Reshaping a nanobody against a DUF2442 protein

This site on a bacterial DUF2442 domain-containing protein poses a mixed chemical problem. A nonpolar patch of leucine, methionine, proline and phenylalanine lies beside a surface rich in acidic side chains, and the nanobody binder spans both. Every structure and effect on binding described here is computed, not measured.

Target sequence: MFYPRIKDVKPLKDYTLIVAFDNGQIKKYDMRPLIAMPPFDILKDPLLFSMARVEAGGYGISWSDELDLSEYELWEHGELIANADAPPEG

Starting nanobody: DVQLVESGGGLVQPGGSLRLSCAASGRTDSIQYLGWFRQAPGKEREFIGAISWSGGKEYYAVSEKGRFTISRDNSKNTLYLQMNSLRPEDTAVYYCAALVRERRGRRKHWSLYWGQGTLVTVSS

This is the structural model for those sequences.
């Protein structure tokens, strides 16, 4: 599959996203570069960062109508850490 | 896709100046922000500053004041970093990053693209 859909996301306290894909792969994505610059700098607030949700259909994650990341970004620029079918705990 | 190529790195003496360039290509009409980061050996990648593509508004890291200036040439899709009064602690790989708004699935989403980096060494 060229671009698996996002099954689940777990935001960690160090601004890492743990992303489970529906092909069973789990990747980590480092949010620290994004939260350093607009428009993502509001997510430095850990409560807001923790509100990440998978969008319907798995084509992205979002924190608000204006703050999101695509499945492409998380798949292509995430680092593979596991090949498991279990979703991250939310 | 957006591709970014940094250039202009090299060896410079303390107190000197250097101008880095980042040439953007591909779907450059989707770029919303371009910015500079750097990573010194053994340290985490550090934000320097960014510019909004359409409005030209500049954003600098709180710690980066006075010595570095970001500018752009939209006719060449090129971002610049002017670095003055360089110090040995400015030695790092300097990266260009583009924050892009593009359609994925049902609506537009943000994506982040990185260049390969250019090495700046400040040493006597």
């Amino acid at each position: 599959m060229f671009y698996p859909r996002i099954k689940d996301v777990k935001p960690l306290k160090d601004y890492t996203l743990i992303v489970a894909f529906d092909n069973g792969q789990i990747k980590k994505y480092d949010m620290r570069p994004l939260i350093a610059m607009p428009p993502f700098d509001i997510l430095k607030d850990p409560l807001l960062f923790s509100m990440a949700r998978v969008e319907a259909g798995g084509y992205g994650i979002s924190w608000s109508d204006e703050l999101d990341l695509s499945e492409y970004e998380l798949w292509e620029h995430g680092e593979l850490i596991a090949n498991a079918d279990a979703p991250p705990e939310g | 896709d957006v591709q970014l190529v940094e250039s202009g790195g090299g060896l410079v003496q303390p107190g000197g100046s250097l101008r880095l360039s980042c040439a953007a290509s591909g779907r450059t009409d989707s770029i919303q922000y371009l910015g500079w980061f750097r990573q010194a050996p053994g340290k985490e990648r550090e934000f320097i500053g960014a510019i909004s593509w359409s409005g030209g508004k500049e954003y600098y890291a709180v710690s980066e004041k006075g010595r570095f200036t970001i500018s752009r040439d939209n006719s060449k899709n090129t971002l610049y970093l002017q670095m003055n009064s360089l110090r040995p602690e400015d030695t790092a790989v300097y990266y260009c990053a583009a924050l892009v708004r593009e359609r994925r699935g049902r609506r537009k989403h943000w994506s982040l693209y990185w260049g390969q980096g250019t090495l700046v060494t400040v040493s006597s």

Numbering runs sequentially along each chain, not by an antibody scheme. Each step swaps binder residues in the template, the best design so far.

1. What does Ser111Glu do in the binder's CDR3 loop, where serine hydrogen-bonds to target Ser70? Prediction: The design ranks better and becomes the template. Glutamate keeps that bond and also lies against target Tyr72, so its longer reach probably adds contact without sacrificing the polar link.

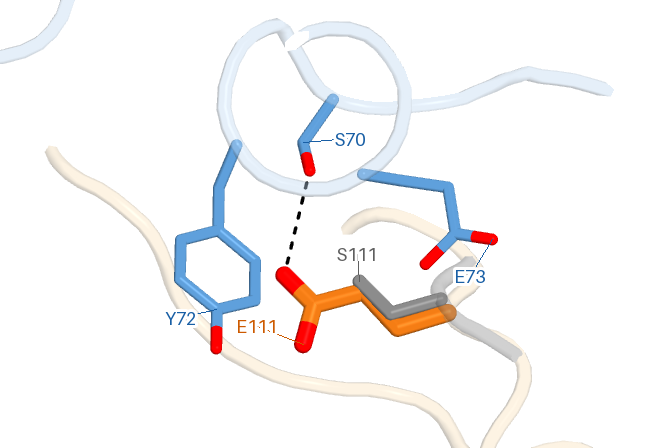
Ser111Glu, with the old side chain gray, the new one orange, and target Ser70, Tyr72 and Glu73 blue. Throughout, dashed lines are the polar contacts of just the one model drawn; the discussion ignores those that don't recur across predictions.

2. How do the CDR3 swaps Lys108Tyr, Trp110Ser, Glu111Tyr and Leu112Phe fare together? On the target, Lys108 grazes Asp68, Trp110 covers Pro39, Phe40 and Asp68, Glu111 meets Ser70 and Tyr72, and Leu112 rests on Leu34. Prediction: They rank far worse and are dropped. Ser110 bonds to target Asp68 and Ser70, but Tyr111 loses the Ser70 hydrogen bond, and Phe112 trades backbone bonds to target Glu73 and His77 for more nonpolar contact. These losses may outweigh the gains, though no swap is isolated.

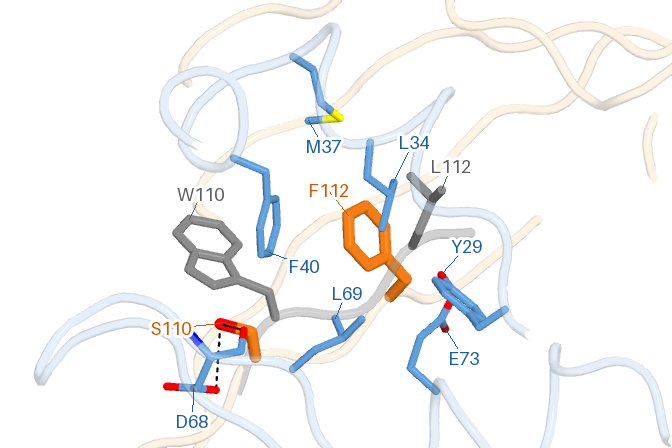
Trp110Ser and Leu112Phe near target Leu34, Met37, Phe40 and Asp68.

3. What if Glu111Trp alone replaces the glutamate at target Ser70 and Tyr72? Prediction: Computed affinity decreases sharply, so glutamate stays. Tryptophan touches both residues but makes no hydrogen bond to Ser70, suggesting that aromatic bulk cannot replace that polar contact.

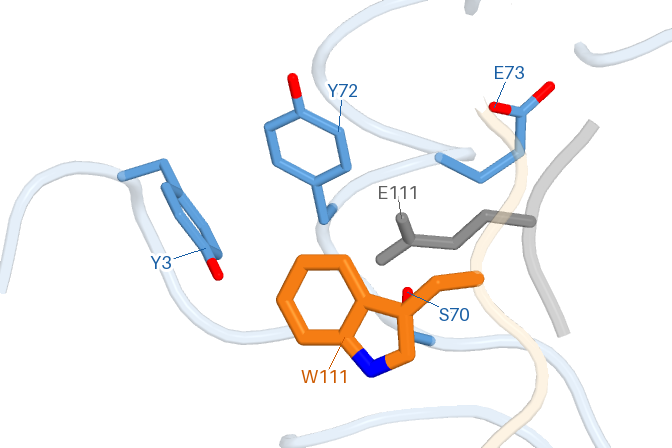
Glu111Trp beside target Tyr3, Ser70, Tyr72 and Glu73.

4. What follows from Asp29Phe in CDR1 with Leu99Ile, Trp110Ser and Glu111Asp in CDR3? Asp29 has no lasting partner, Leu99 touches target Leu34, Met37 and Phe40, and Trp110 and Glu111 sit as before. Prediction: The combination ranks lower and is set aside. Ser110 again bonds to target Asp68 and Ser70, but Ile99 misses Leu34. Asp111 keeps its hydrogen bond while lying close to target Glu73, so charge repulsion may contribute.

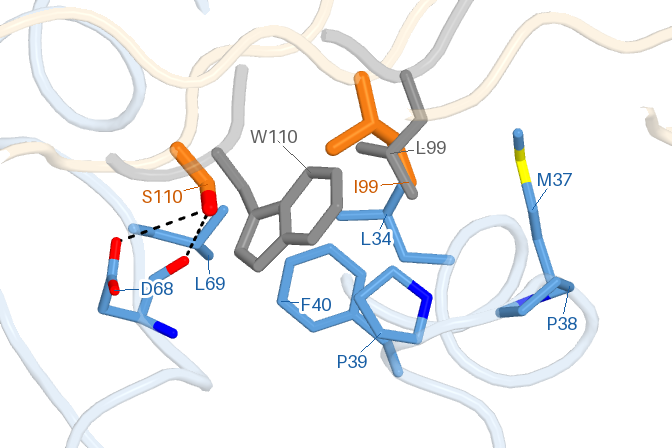
Trp110Ser and Leu99Ile with target Leu34, Met37, Phe40 and Asp68.

5. How does His109Arg fare in CDR3, where histidine hydrogen-bonds to target Glu55 and lies along Asp68, Leu69 and Ser70? Prediction: The rank is about the same, and the template stands. Arginine forms a salt bridge with Glu55 and reaches target Tyr59. The contacts do not explain why these additions bring no gain.

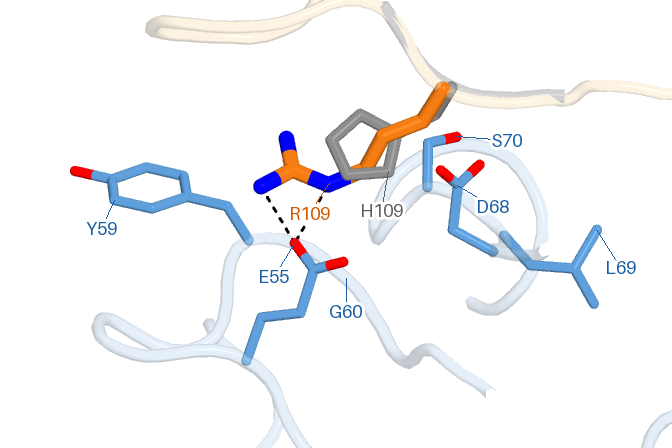
His109Arg among target Glu55, Tyr59, Asp68 and Ser70.

6. What happens with Arg101Lys, at a CDR3 salt bridge to target Asp68? Prediction: Modelled affinity is essentially unchanged, and arginine is kept. Lysine only brushes Asp68, so a positive charge near this acidic surface may matter more than the bridge itself.

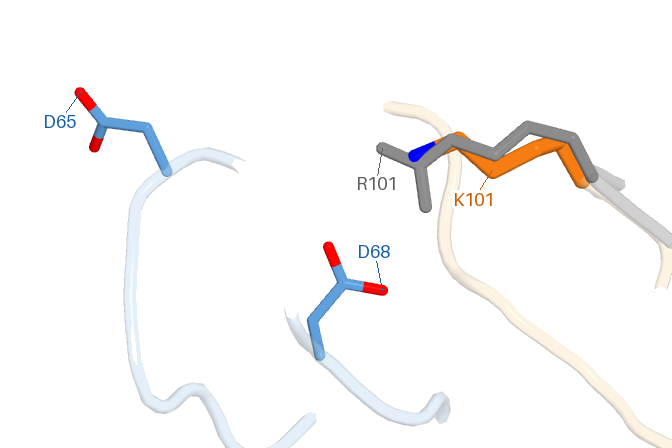
Arg101Lys near target Asp65 and Asp68.

7. What does Ala50Tyr do in CDR2, where alanine scarcely reaches target Met37? Prediction: It ranks level with the template and is not adopted. Tyrosine settles against target Met37 and Pro38, while binder Tyr33 and Phe47 lose contacts on that patch. The new ring seems merely to take over from its neighbours.

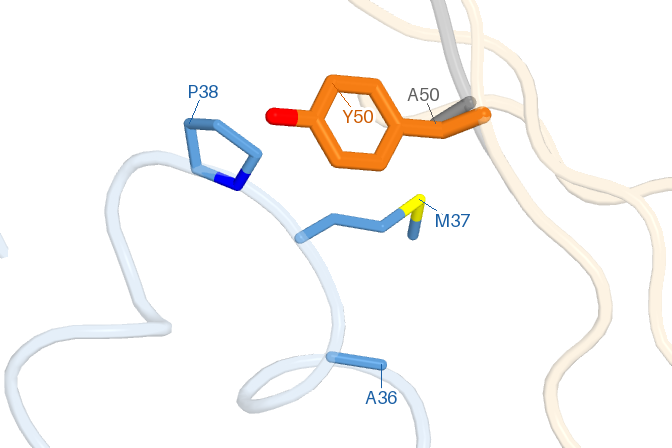
Ala50Tyr beside target Ala36, Met37 and Pro38.

8. What comes of Gln32Tyr in CDR1 with Leu99Ile, Lys108Leu and Trp110Ser? Gln32 has no stable partner, Leu99 sits on the nonpolar patch, Lys108 skims target Asp68, and Trp110 spans target Pro39, Phe40 and Asp68. Prediction: Expected affinity increases, and all four swaps enter the template. Tyr32 leans on target Pro39 and hydrogen-bonds to Glu66, Ile99 retains leucine's contacts, and Leu108 remains peripheral. Ser110 bonds to target Asp68 and pairs backbone to backbone with Ser70. Step 4 shared the swaps at 99 and 110, so adding Tyr32 or retaining Glu111 may make the difference, but neither is isolated.

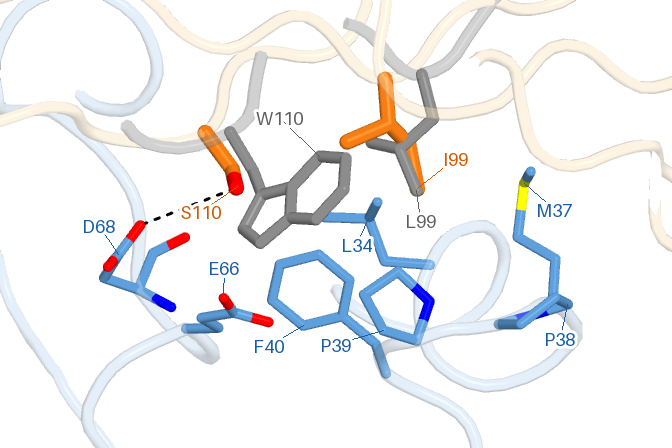
Trp110Ser and Leu99Ile against target Leu34, Met37, Phe40, Glu66 and Asp68.

9. How does the new template respond to Tyr33Arg, Leu108Ile, Glu111Ala and Leu112Val? On the target, CDR1's Tyr33 covers Pro38 and Pro39, Leu108 grazes Asp68, Glu111 bonds to Ser70, and Leu112 touches Leu34. Prediction: The variant ranks far lower and is discarded. Arg33 meets target Met37 and Pro38 but leaves Pro39, and Ala111 loses the Ser70 bond, while Ile108 and Val112 keep their predecessors' contacts. The changes at 33 and 111 are plausible causes.

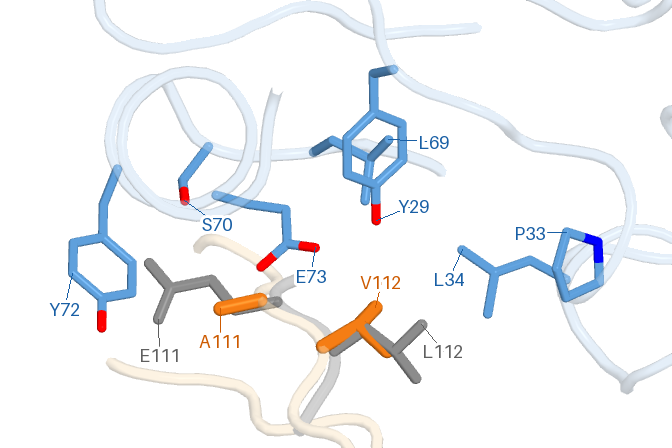
Leu112Val and Glu111Ala with target Leu34, Ser70, Tyr72 and Glu73.

10. What about Tyr32Trp, Tyr33Leu, Ile99Arg and Leu108Ile? The tyrosines cover target Pro38 and Pro39, Ile99 contacts target Leu34, Met37 and Phe40, and Leu108 is marginal. Prediction: These swaps are predicted to weaken binding greatly, and none is kept. The binder cannot be placed reliably, so its new contacts are unknown. Putting a charge on the nonpolar patch is one possible cause.

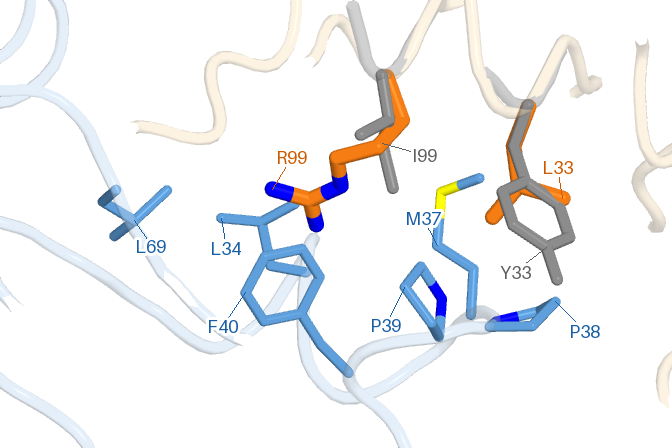
Ile99Arg and Tyr33Leu, laid onto the template's pose, near target Leu34, Met37, Pro38, Pro39 and Phe40.

11. What does Arg101His do at the salt bridge to target Asp68? Prediction: It ranks worse, leaving the template as it is. Histidine finds no steady partner and, unlike lysine, is mostly uncharged at neutral pH, which probably reduces attraction to the acidic surface.

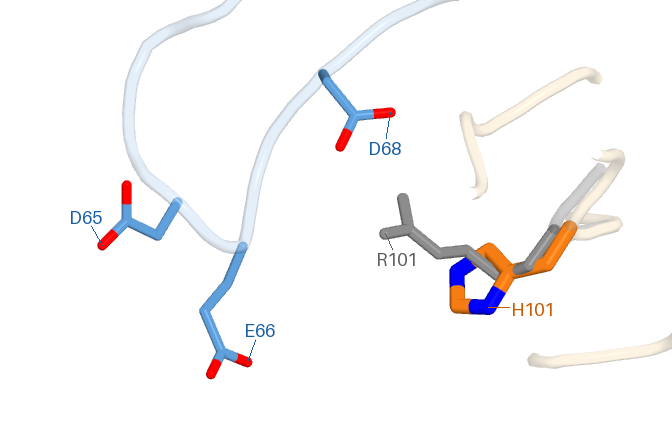
Arg101His near target Asp65, Glu66 and Asp68.

12. How does Ser110Glu fare, where serine touches target Phe40 and hydrogen-bonds to Asp68 and Ser70? Prediction: Modelled affinity decreases steeply, and serine stays. Glutamate still touches Phe40 but loses those bonds and brings its negative charge close to Asp68. Binder Arg101 also loses its salt bridge, consistent with repulsion unsettling the loop.

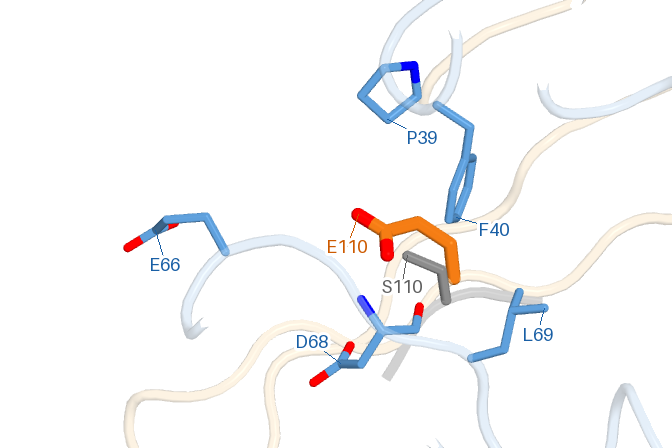
Ser110Glu beside target Phe40, Glu66 and Asp68.

13. What results from Tyr32Asp, Arg103Pro, His109Arg and Glu111Phe? On the target, Tyr32 bonds to Glu66, His109 to Glu55 and Glu111 to Ser70, while CDR3's Arg103 has no regular contact. Prediction: The set ranks lower and is not carried forward. Asp32 and Pro103 hold nothing steadily, Arg109 bridges to target Glu55, and Phe111 touches Ser70 without bonding. Since His109Arg alone was neutral on an earlier template, the losses at 32 and 111 are likelier causes, though proline may also constrain the loop.

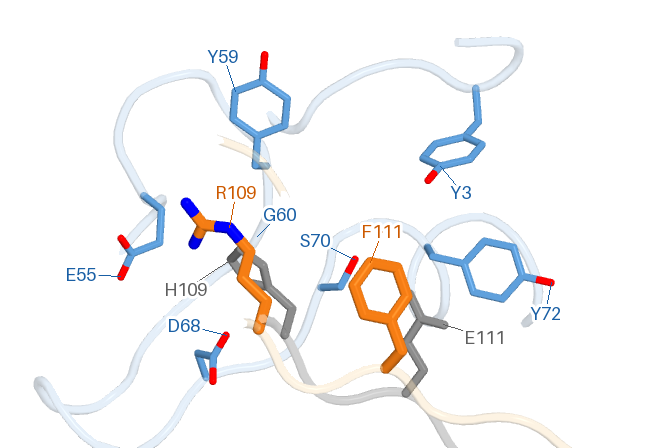
His109Arg and Glu111Phe with target Glu55, Tyr59, Ser70 and Tyr72.

14. What if Ile99Phe puts a ring where isoleucine meets target Leu34, Met37 and Phe40? Prediction: The design ranks far worse, so isoleucine remains. Phenylalanine lies on target Pro39 and Phe40, leaving Leu34 and Met37, and binder His109 loses its bond to target Glu55. The ring is probably too bulky for this spot and disturbs the rest of CDR3.

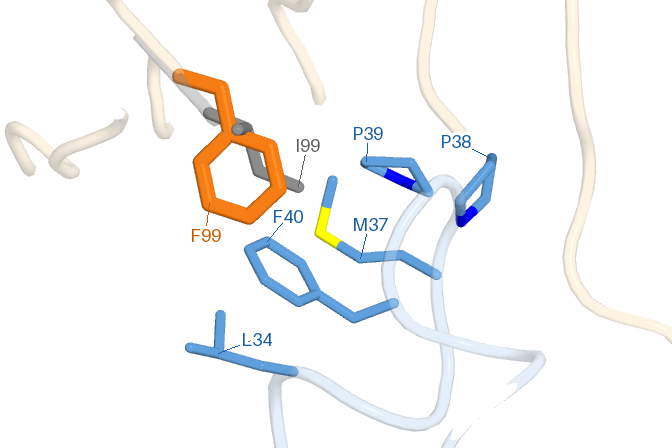
Ile99Phe against target Leu34, Met37, Pro39 and Phe40.

15. What does Arg107Lys do in CDR3, where arginine forms salt bridges with target Glu55 and Asp68? Prediction: Computed affinity holds about steady, and the template is unchanged. Lysine makes both bridges, suggesting that either positive side chain serves.

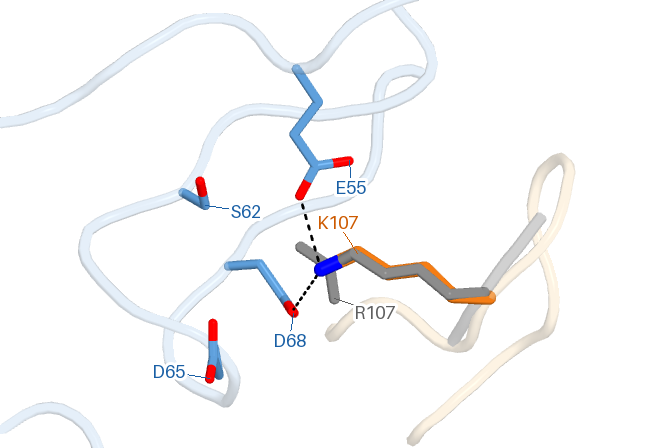
Arg107Lys near target Glu55, Ser62, Asp65 and Asp68.

16. How do Ser52Asp, Ile99Leu, Leu108Lys and Glu111Asn combine? Ser52 in CDR2 lacks a steady partner, Ile99 occupies the nonpolar patch, Leu108 skims target Asp68, and Glu111 meets target Ser70, Tyr72 and Glu73. Prediction: They are expected to weaken binding and are dropped. Asp52 and Lys108 add no contacts. Leu99 shifts from target Leu34 and Met37 toward Pro39, and Asn111 keeps the Ser70 bond but packs only against Tyr72. Poorer packing at either position could contribute.

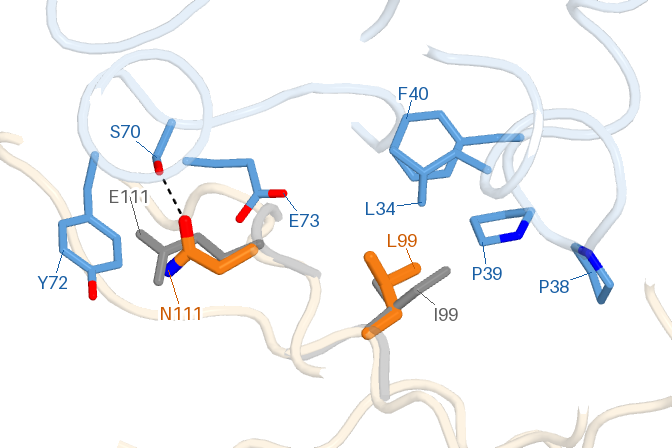
Ile99Leu and Glu111Asn with target Leu34, Pro39, Phe40, Ser70 and Tyr72.

17. What happens when Arg101Asn replaces the arginine paired with target Asp68? Prediction: The variant ranks far lower, and arginine stays. Short, neutral asparagine makes no lasting contact. Together with the lysine and histidine results, this suggests that the position needs a long, positive side chain.

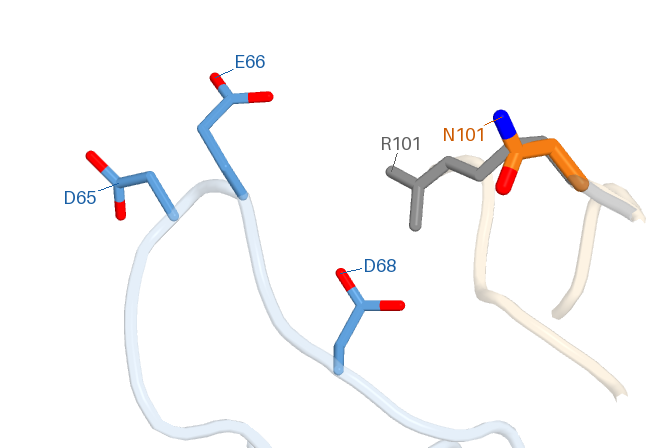
Arg101Asn near target Asp65, Glu66 and Asp68.

The best design overall is the template from step 8, carrying Gln32Tyr, Leu99Ile, Lys108Leu, Trp110Ser and Ser111Glu. It ranks far better than the start, and its interface is predicted with confidence.

Final nanobody: DVQLVESGGGLVQPGGSLRLSCAASGRTDSIYYLGWFRQAPGKEREFIGAISWSGGKEYYAVSEKGRFTISRDNSKNTLYLQMNSLRPEDTAVYYCAAIVRERRGRRLHSELYWGQGTLVTVSS

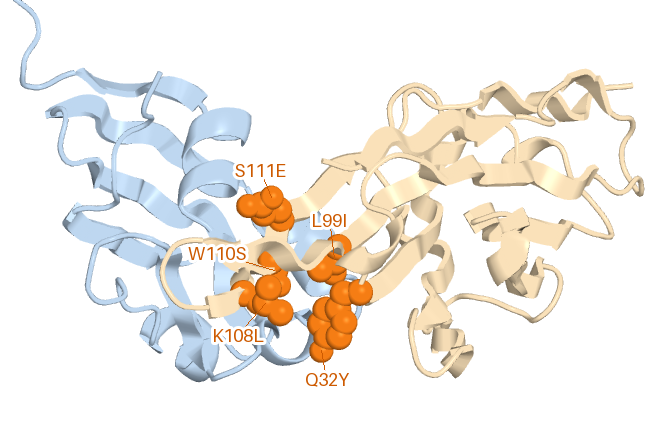
The whole final complex, with the target pale blue, the binder pale orange and side chains that differ from the start as orange spheres.

What does this target want from a binder? Facing target Glu55 and Asp68, the predictions favor arginine or lysine at binder positions 101 and 107, and histidine or arginine at 109. At 111 they favor glutamate, which bonds to target Ser70 and reaches Tyr72.

On the nonpolar patch, they favor a medium-sized aliphatic residue at 99, isoleucine in the best design, alongside binder Tyr33, Leu112 and the untested framework residues Phe37, Phe47 and Trp114. Binder Tyr32 over target Pro39 and Ser110 along the target's Asp68–Ser70 strand complete the favored arrangement, though both are supported only as part of a group.

The predictions argue against bulky rings at 99 or 111, a negative charge at 110, and losing the positive charge at 101. Extra contact alone, as with tyrosine at 50, need not raise predicted affinity.